Q: The target is an HTH luxR-type domain-containing protein from a Dehalococcoidia bacterium.

Target sequence: MPASRYHELPPRLRPVLVELIKGQTNAEIASSCALTVHTIEKYVSDLLAFFQCRNRTELISRTLRGEFGDLTDFGEVSV

Starting antibody Fv, numbered sequentially along each chain: VH: QVQLTESGPGLVAPSQSLSITCTVSGFSLTDFGVHWVRQPPGKGLEWLVVIYAEGNTDYNSALKSRLSISKDNSKSQVFLKMNSLQTDDTAMYYCARWEGESYWGQGTTLTVSS VL: DIELTQSPATLSVTPGDSVSLSCRASQSVDFSIHWYQQKSHESPRLLIKYVSLLESGIPSRFSGSGSGTDFTLSINSVETEDFGMYFCQQSDDDSYTFGGGTKLEIK

This is the structural model for those sequences.
């Protein structure tokens, strides 16, 4: 089992990951996080680099399977 | 296999425009962004621009007035254009993918000389 | 733009030595620092991303540490294949800035 990767995740990316795994679009995430869609597109790119995922579908799936650690560290997110 | 391959004119006169193509294989441009980086001979790396999977871009602010980036997803090609070339634009030009695992092309040399 | 200052500019060592390379950012970049190696006539190769995350295929003698503005790449027991240029890069903002590099050379 890999150790939790969430401790090393830049704090600015954490709320974006939380919204992304809920299946939100970039526009919805931008609204929820009070950021521009442009910024969300950059942050999704950063998340794909950090977690070594090929696309957001892979990122969401592997996150929900617990491959990167215990997701409950982000609070109210259910898996 | 993931590959990125740059192709360009090699030699260009000052004041002309540059067009360099990055051809990618082993992944889709609808899934990954592509960056351009240059390296003058004997010097360090300078990031130029990115085009993200969904088509947004970010530019090196010092060069933004002379740079543009575009892509053709169906041809797996990314295009870098730079206007008003000067001799200090002489460099190796790389394209790279940094999402997922990191991959770089081998680079293509641009020489700006009369 | 965020500036990255690498030091020293050149580091001369004997194989087997352990070394540390410094990268300092002009403002906090949190954990968004990456380290590349470039050997003569080659493309850069990513070693470490996000301070301390080793890229696939990179030997474990490479490690990274730091946060905020001060970051270190460490090489435990330098091997002859490790000589070359080392660059840090930030991705905290939308400018993806590189540092000026440190040359690691044989003493």
């Amino acid at each position: 089992m890999p150790a939790s990767r969430y401790h090393e995740l830049p704090p600015r990316l954490r709320p974006v990951l939380v919204e992304l795994i809920k299946g939100q679009t970039n526009a919805e995430i931008a609204s929820s996080c009070a950021l521009t869609v442009h910024t969300i597109e950059k942050y999704v790119s950063d998340l794909l680099a950090f977690f070594q995922c090929r696309n957001r579908t892979e990122l969401i799936s592997r996150t929900l399977r617990g491959e990167f650690g215990d997701l409950t560290d982000f609070g109210e997110v259910s898996v | 296999q993931v590959q990125l391959t740059e192709s360009g004119p090699g030699l260009v006169a000052p004041s002309q425009s540059l067009s360099i193509t990055c051809t990618v294989s082993g992944f889709s441009l609808t899934d990954f962004g592509v960056h351009w980086v240059r390296q003058p001979p004997g010097k360090g790396l300078e990031w130029l621009v990115v085009i993200y999977a969904e088509g947004n871009t970010d530019y090196n602010s010092a060069l933004k007035s002379r740079l543009s980036i575009s892509k053709d997803n169906s041809k797996s090609q990314v295009f870098l254009k730079m206007n008003s070339l000067q001799t200090d634009d002489t460099a190796m030009y790389y394209c790279a993918r940094w999402e997922g695992e990191s991959y770089w092309g081998q680079g293509t040399t641009l020489t700006v000389s009369s | 733009d965020i500036e990255l200052t690498q030091s020293p500019a050149t580091l001369s060592v004997t194989p087997g030595d352990s070394v540390s390379l410094s990268c300092r950012a002009s403002q906090s970049v949190d954990f968004s620092i990456h380290w590349y190696q470039q050997k003569s006539h080659e493309s850069p190769r990513l070693l470490i991303k996000y301070v301390s995350l080793l890229e696939s295929g990179i030997p474990s003698r490479f490690s990274g540490s730091g946060s905020g503005t001060d970051f270190t790449l460490s090489i435990n027991s330098v091997e002859t294949e490790d000589f070359g240029m080392y660059f840090c890069q930030q991705s905290d903002d939308d400018s993806y800035t590189f540092g000026g590099g440190t040359k690691l050379e044989i003493k």

A: Every structure and effect discussed here is predicted, and none rests on measurement.

Q: Is VH D58→T deleterious to binding?

A: Yes, it is predicted to be deleterious. VH D58 hydrogen-bonds to target H38, and with threonine no reliable binding arrangement emerges. The carboxylate may be the better partner for that histidine.

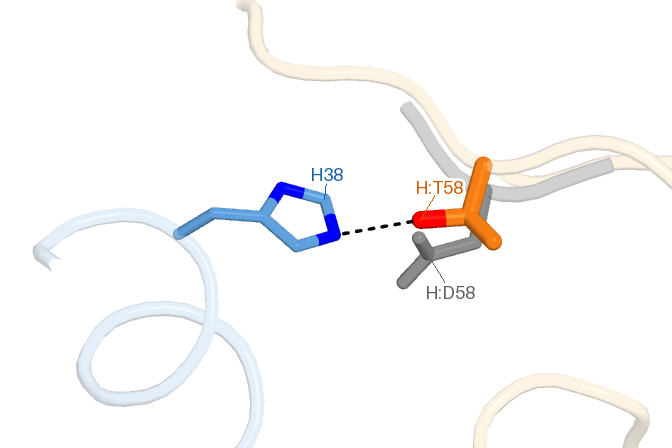
VH D58→T beside target H38, with the old side chain gray, the new one orange and the target blue. Each close-up shows one of several predicted models, with close polar atoms joined by dashes; only those that persist from model to model count as bonds in the text.

Q: I'm planning to introduce VL S91→N. What happens to binding?

A: Predicted binding decreases sharply. The VL S91 backbone hydrogen-bonds to target R12 and K42, whereas the variant cannot be placed with confidence. A larger side chain may disturb the loop that presents this backbone.

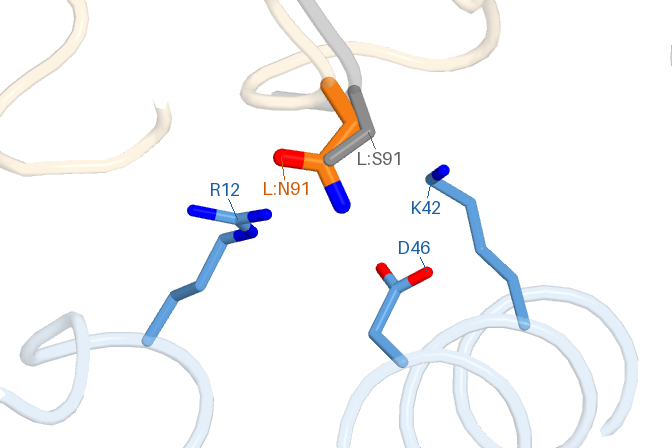
VL S91→N with target R12, K42 and D46.

Q: Suppose someone swaps in VH W98→R. Is that an upgrade?

A: Yes, a predicted upgrade, and it becomes the best design so far. This CDR-H3 tryptophan only grazes target A49; arginine rests against it and forms a salt bridge with target D46. That pairing seems to outweigh the nearby positive charge of target K42 and the loss of hydrogen bonds from VL S32 and S91 to target R12.

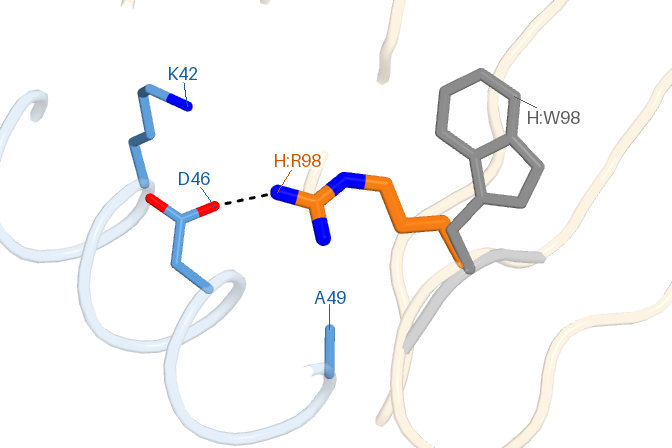
VH W98→R with target K42, D46 and A49.

Q: What's the likely effect of VL Y50→N?

A: A large predicted loss in binding. This CDR-L2 tyrosine lies against target P10, A49 and F50 and hydrogen-bonds to the backbone of target D46. With asparagine the antibody sits differently, and the residue meets target S45 instead. A small amide probably cannot cover that nonpolar patch.

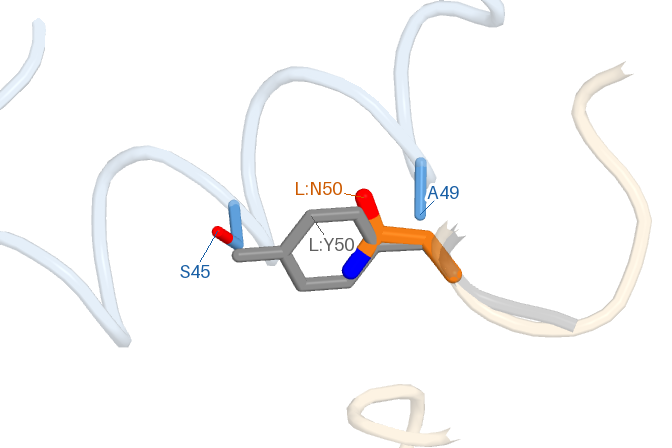
VL Y50→N with target S45 and A49, the old binder overlaid on the new pose.

Q: Is the antibody a worse binder after VL S52→K than the best design so far?

A: No, it is predicted to bind about the same, so the edit is not kept. Serine's hydrogen bond to target E8 gives way to packing and a salt bridge with the same glutamate, apparently an even trade.

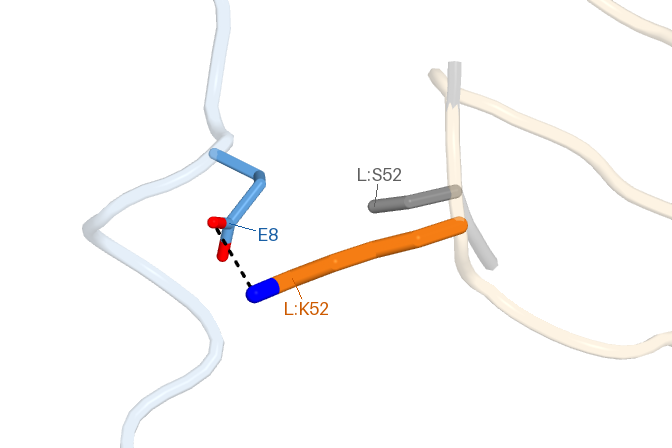
VL S52→K with target E8.

Q: Would VH N56→F together with VL S52→K leave it binding any differently?

A: Yes, it is expected to bind more strongly, and both edits carry forward. In CDR-H2, phenylalanine keeps asparagine's packing against target H38 and E41, adds nonpolar target V37, and hydrogen-bonds to E41 through its backbone. VL K52 again pairs with target E8. Since the lysine alone is neutral, the ring probably drives the gain, though it may need both edits.

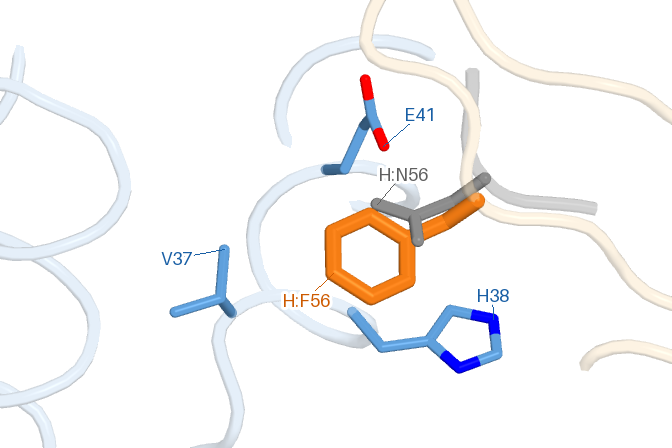
VH N56→F with target V37, H38 and E41.

Q: Is VL E55→R deleterious?

A: Yes, deleterious in the prediction. The CDR-L2 glutamate only brushes target Q52, and arginine finds no lasting partner. Other contacts even appear, including a hydrogen bond from VH E101 to target Q52, so the contacts don't explain the decline.

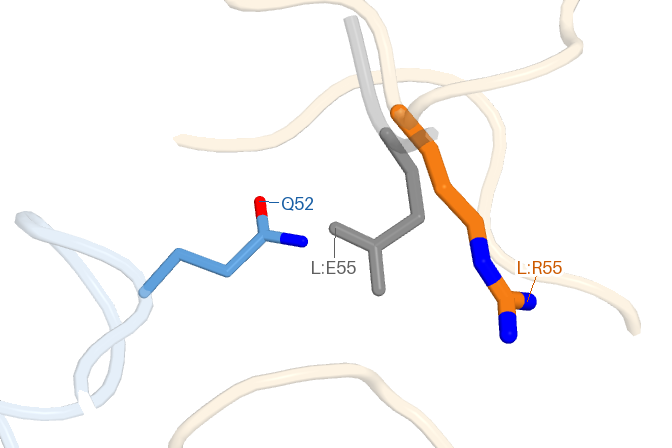
VL E55→R with target Q52.

Q: If I introduce VL V51→D, what happens to binding?

A: Computed binding decreases greatly. Neither residue holds a contact with the target, but neighbouring VL K52 loses its salt bridge to target E8, and contacts around target R12 shift. A charge in place of valine may unsettle CDR-L2.

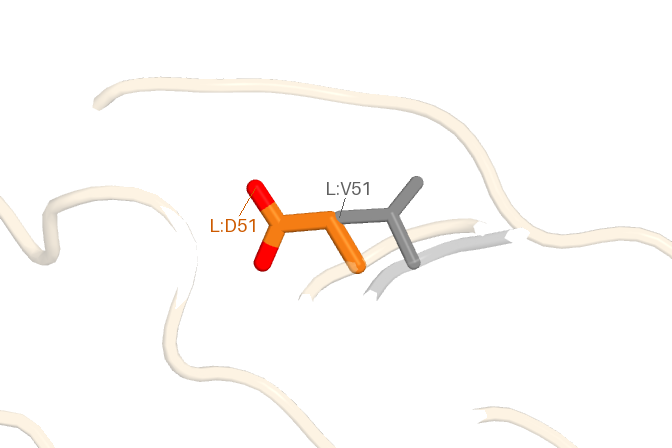
VL V51→D, with no target residue near enough to draw.

Q: Would swapping in VH Y52→L be an upgrade?

A: No, a large predicted downgrade. This CDR-H2 tyrosine spans target E41, K42 and S45, while leucine misses S45. Backbone hydrogen bonds from VH F56 to target E41 and VH T57 to target H38 also vanish, suggesting that the ring helps seat the loop.

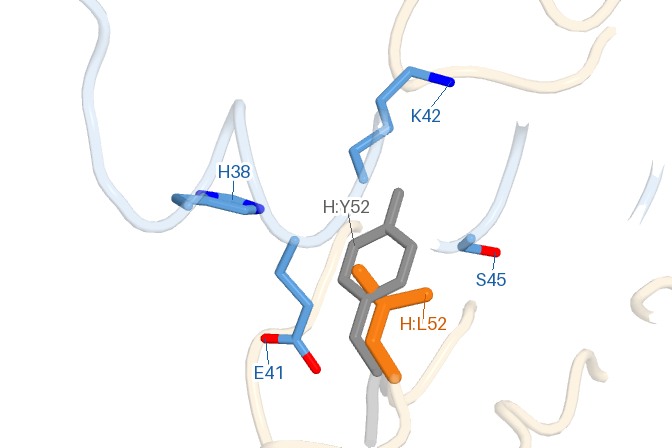
VH Y52→L with target H38, E41, K42 and S45.

Q: What's the likely effect of VH G100→N?

A: A loss in binding is expected. This CDR-H3 glycine makes a backbone-to-backbone hydrogen bond with target L48. Asparagine gives that up and leans on target Q52 and C53. Having no side chain may let glycine fit more closely.

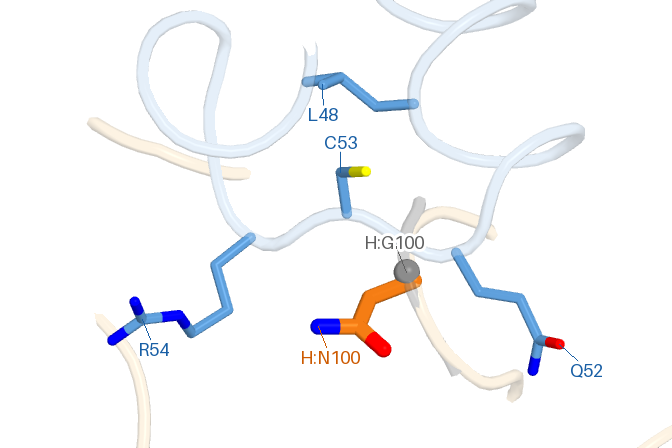
VH G100→N with target L48, Q52, C53 and R54.

Q: Is it a worse binder after VH R98→K plus VH G100→Y?

A: Yes, it is predicted to bind far worse. Lysine loses arginine's salt bridge to target D46 and only skims target A49. Tyrosine reaches target Q52, C53 and R54, hydrogen-bonding to the last, but the backbone bond to target L48 disappears. Either loss could matter, and their shares can't be separated.

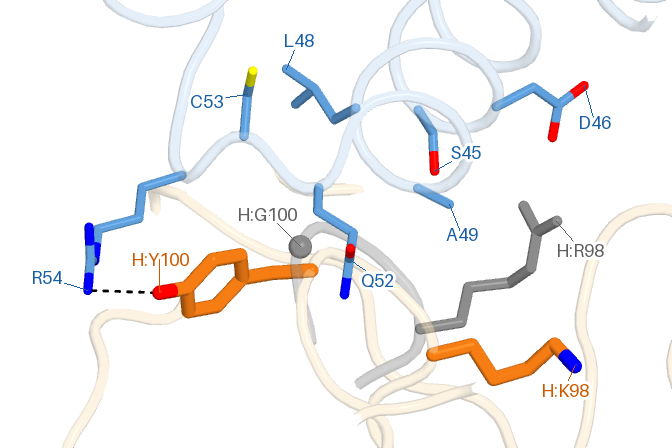
VH R98→K and VH G100→Y with target residues including D46, L48, A49 and R54.

Q: Would VH Y52→S bind any differently from the best design so far?

A: Yes, much more weakly, by prediction. Tyrosine covers target E41, K42 and S45, while the serine variant yields no dependable pose. A hydroxyl without the ring is presumably too small a substitute.

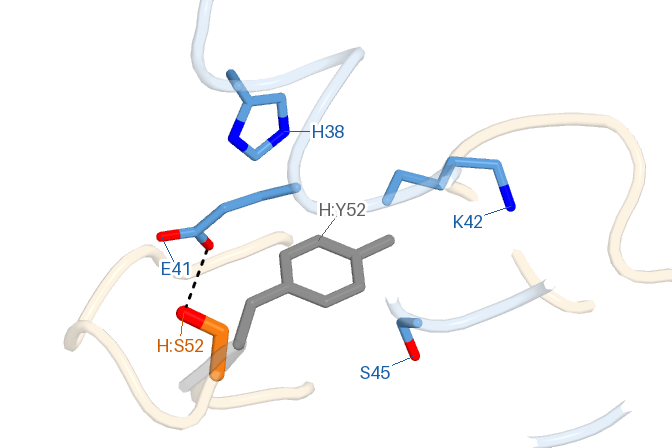
VH Y52→S with target H38, E41, K42 and S45.

Q: Is VL D92→S deleterious?

A: No, it is predicted to be neutral, and it is not kept. This CDR-L3 position loses its salt bridge and backbone hydrogen bond to target R12, leaving a glancing contact. VL S32 gains a hydrogen bond to that arginine and VL D30 meets target P11, which may compensate.

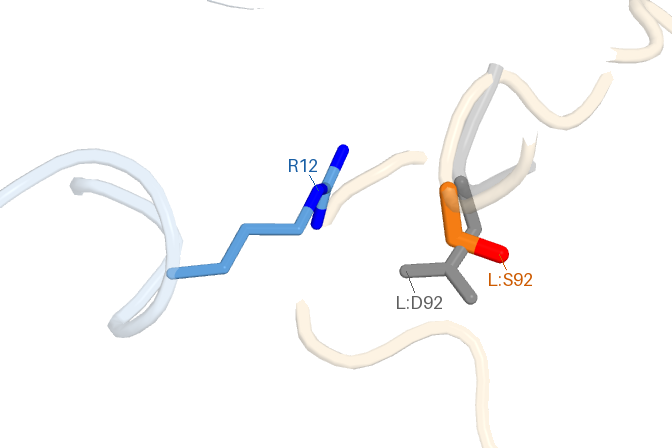
VL D92→S with target R12.

Q: Say I introduce VL F31→N. What happens to binding?

A: Predicted binding increases, giving a new best design so far. The CDR-L1 phenylalanine rests on target P10, while asparagine has no persistent contact. The benefit looks indirect: VL D30 now lies against P10 and makes a salt bridge with target R12 and a hydrogen bond to its backbone, although VL D92 loses its backbone bond to that arginine.

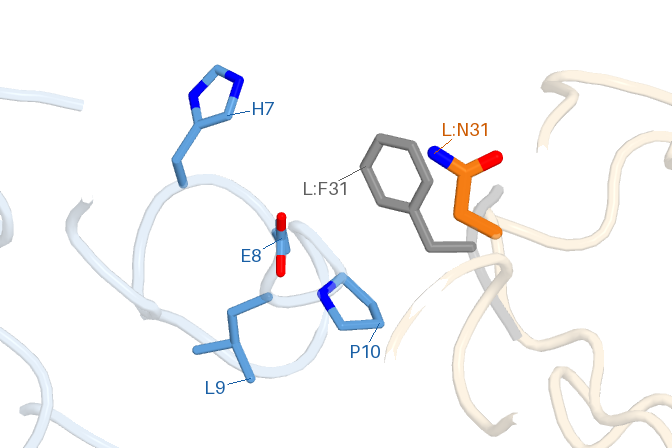
VL F31→N with target H7, E8, L9 and P10.

Q: Suppose VL Y50→N goes into this design. Is that an upgrade?

A: No, a predicted downgrade here too. Asparagine still touches target F50 but loses target P10 and the bond to the target D46 backbone. VL K49 also loses its hydrogen bond to target Q52. Tyrosine's reach appears to matter in both settings.

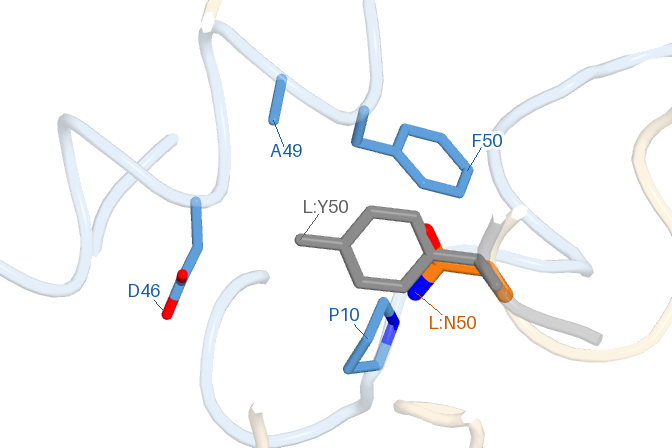
VL Y50→N with target P10, D46, A49 and F50.

Q: What's the likely effect of VH F32→N?

A: A predicted gain in binding, and the edit is kept. In CDR-H1, packing against target R54 becomes a hydrogen bond to its backbone. VH G100 adds a backbone bond with target C53, and VH E101 hydrogen-bonds to target Q52, packing there in place of VL K49. The smaller residue may let CDR-H3 settle closer.

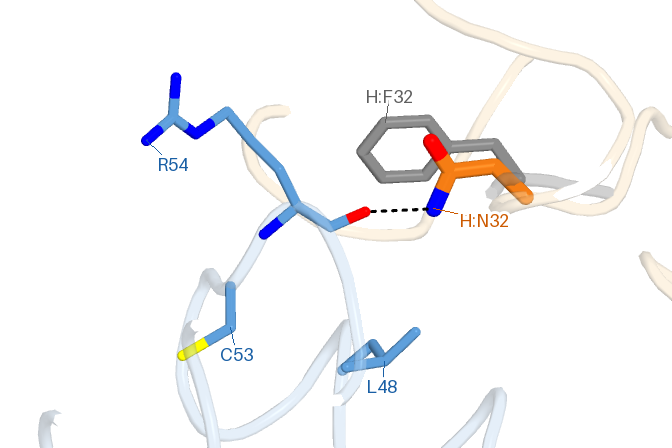
VH F32→N with target L48, C53 and R54.

Q: Is it a worse binder after VH Y52→M and VH G100→R?

A: Yes, modelled binding is worse. Methionine keeps target E41 and K42 but misses target S45. Arginine retains the backbone bond to target L48 and lies against target C53 and R54, yet loses the backbone bond to C53. Neither edit is tested alone, so either could be responsible.

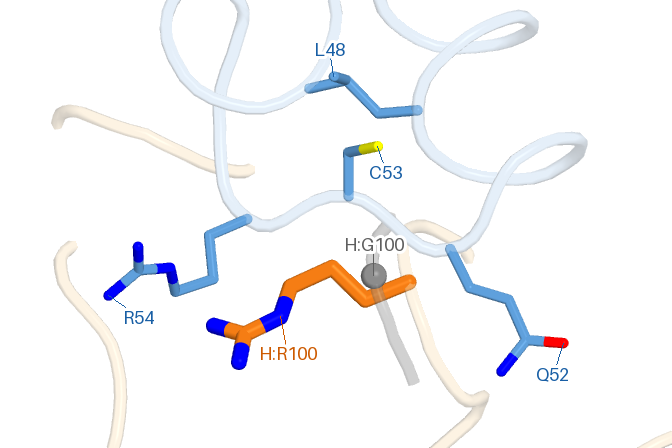
VH G100→R with target L48, Q52, C53 and R54.

Q: Which design is best overall?

A: The one carrying VH F32→N, N56→F and W98→R with VL F31→N and S52→K. It is predicted to bind far better than the start, with a confidently modelled interface.

Its sequence: VH: QVQLTESGPGLVAPSQSLSITCTVSGFSLTDNGVHWVRQPPGKGLEWLVVIYAEGFTDYNSALKSRLSISKDNSKSQVFLKMNSLQTDDTAMYYCARREGESYWGQGTTLTVSS VL: DIELTQSPATLSVTPGDSVSLSCRASQSVDNSIHWYQQKSHESPRLLIKYVKLLESGIPSRFSGSGSGTDFTLSINSVETEDFGMYFCQQSDDDSYTFGGGTKLEIK

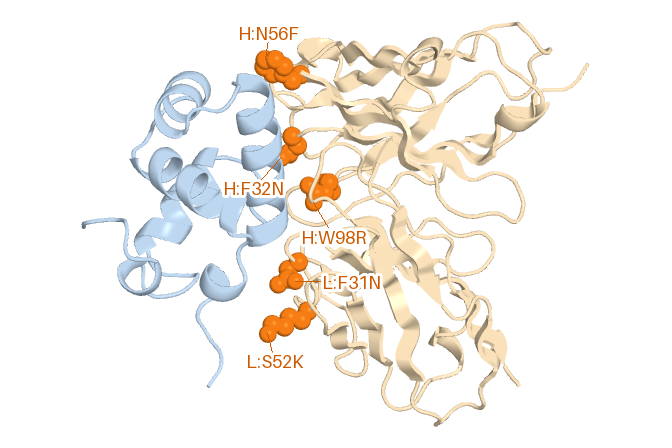
The final complex, with the target pale blue, the binder pale orange and the changed side chains as orange spheres.

Q: What does this target want from a binder?

A: The predictions favor aromatic rings at three places: tyrosine at VH 52 across target E41, K42 and S45, tyrosine at VL 50 on target P10 and F50, and probably phenylalanine at VH 56 reaching target V37. At VH 32 and VL 31, however, they prefer asparagine to phenylalanine, apparently in part because other residues then engage better.

They also favor arginine at VH 98 facing target D46, aspartate at VH 58 by target H38, and small residues where the backbone makes the bonds: glycine at VH 100 and serine at VL 91. A salt bridge is no guarantee, since gaining one at VL 52 or losing one at VL 92 changes little.

They argue against replacing those two tyrosines with nonaromatic residues, enlarging VH G100 or VL S91, and placing aspartate at VL 51 or arginine at VL 55, even though those last positions have little or no direct contact with the target.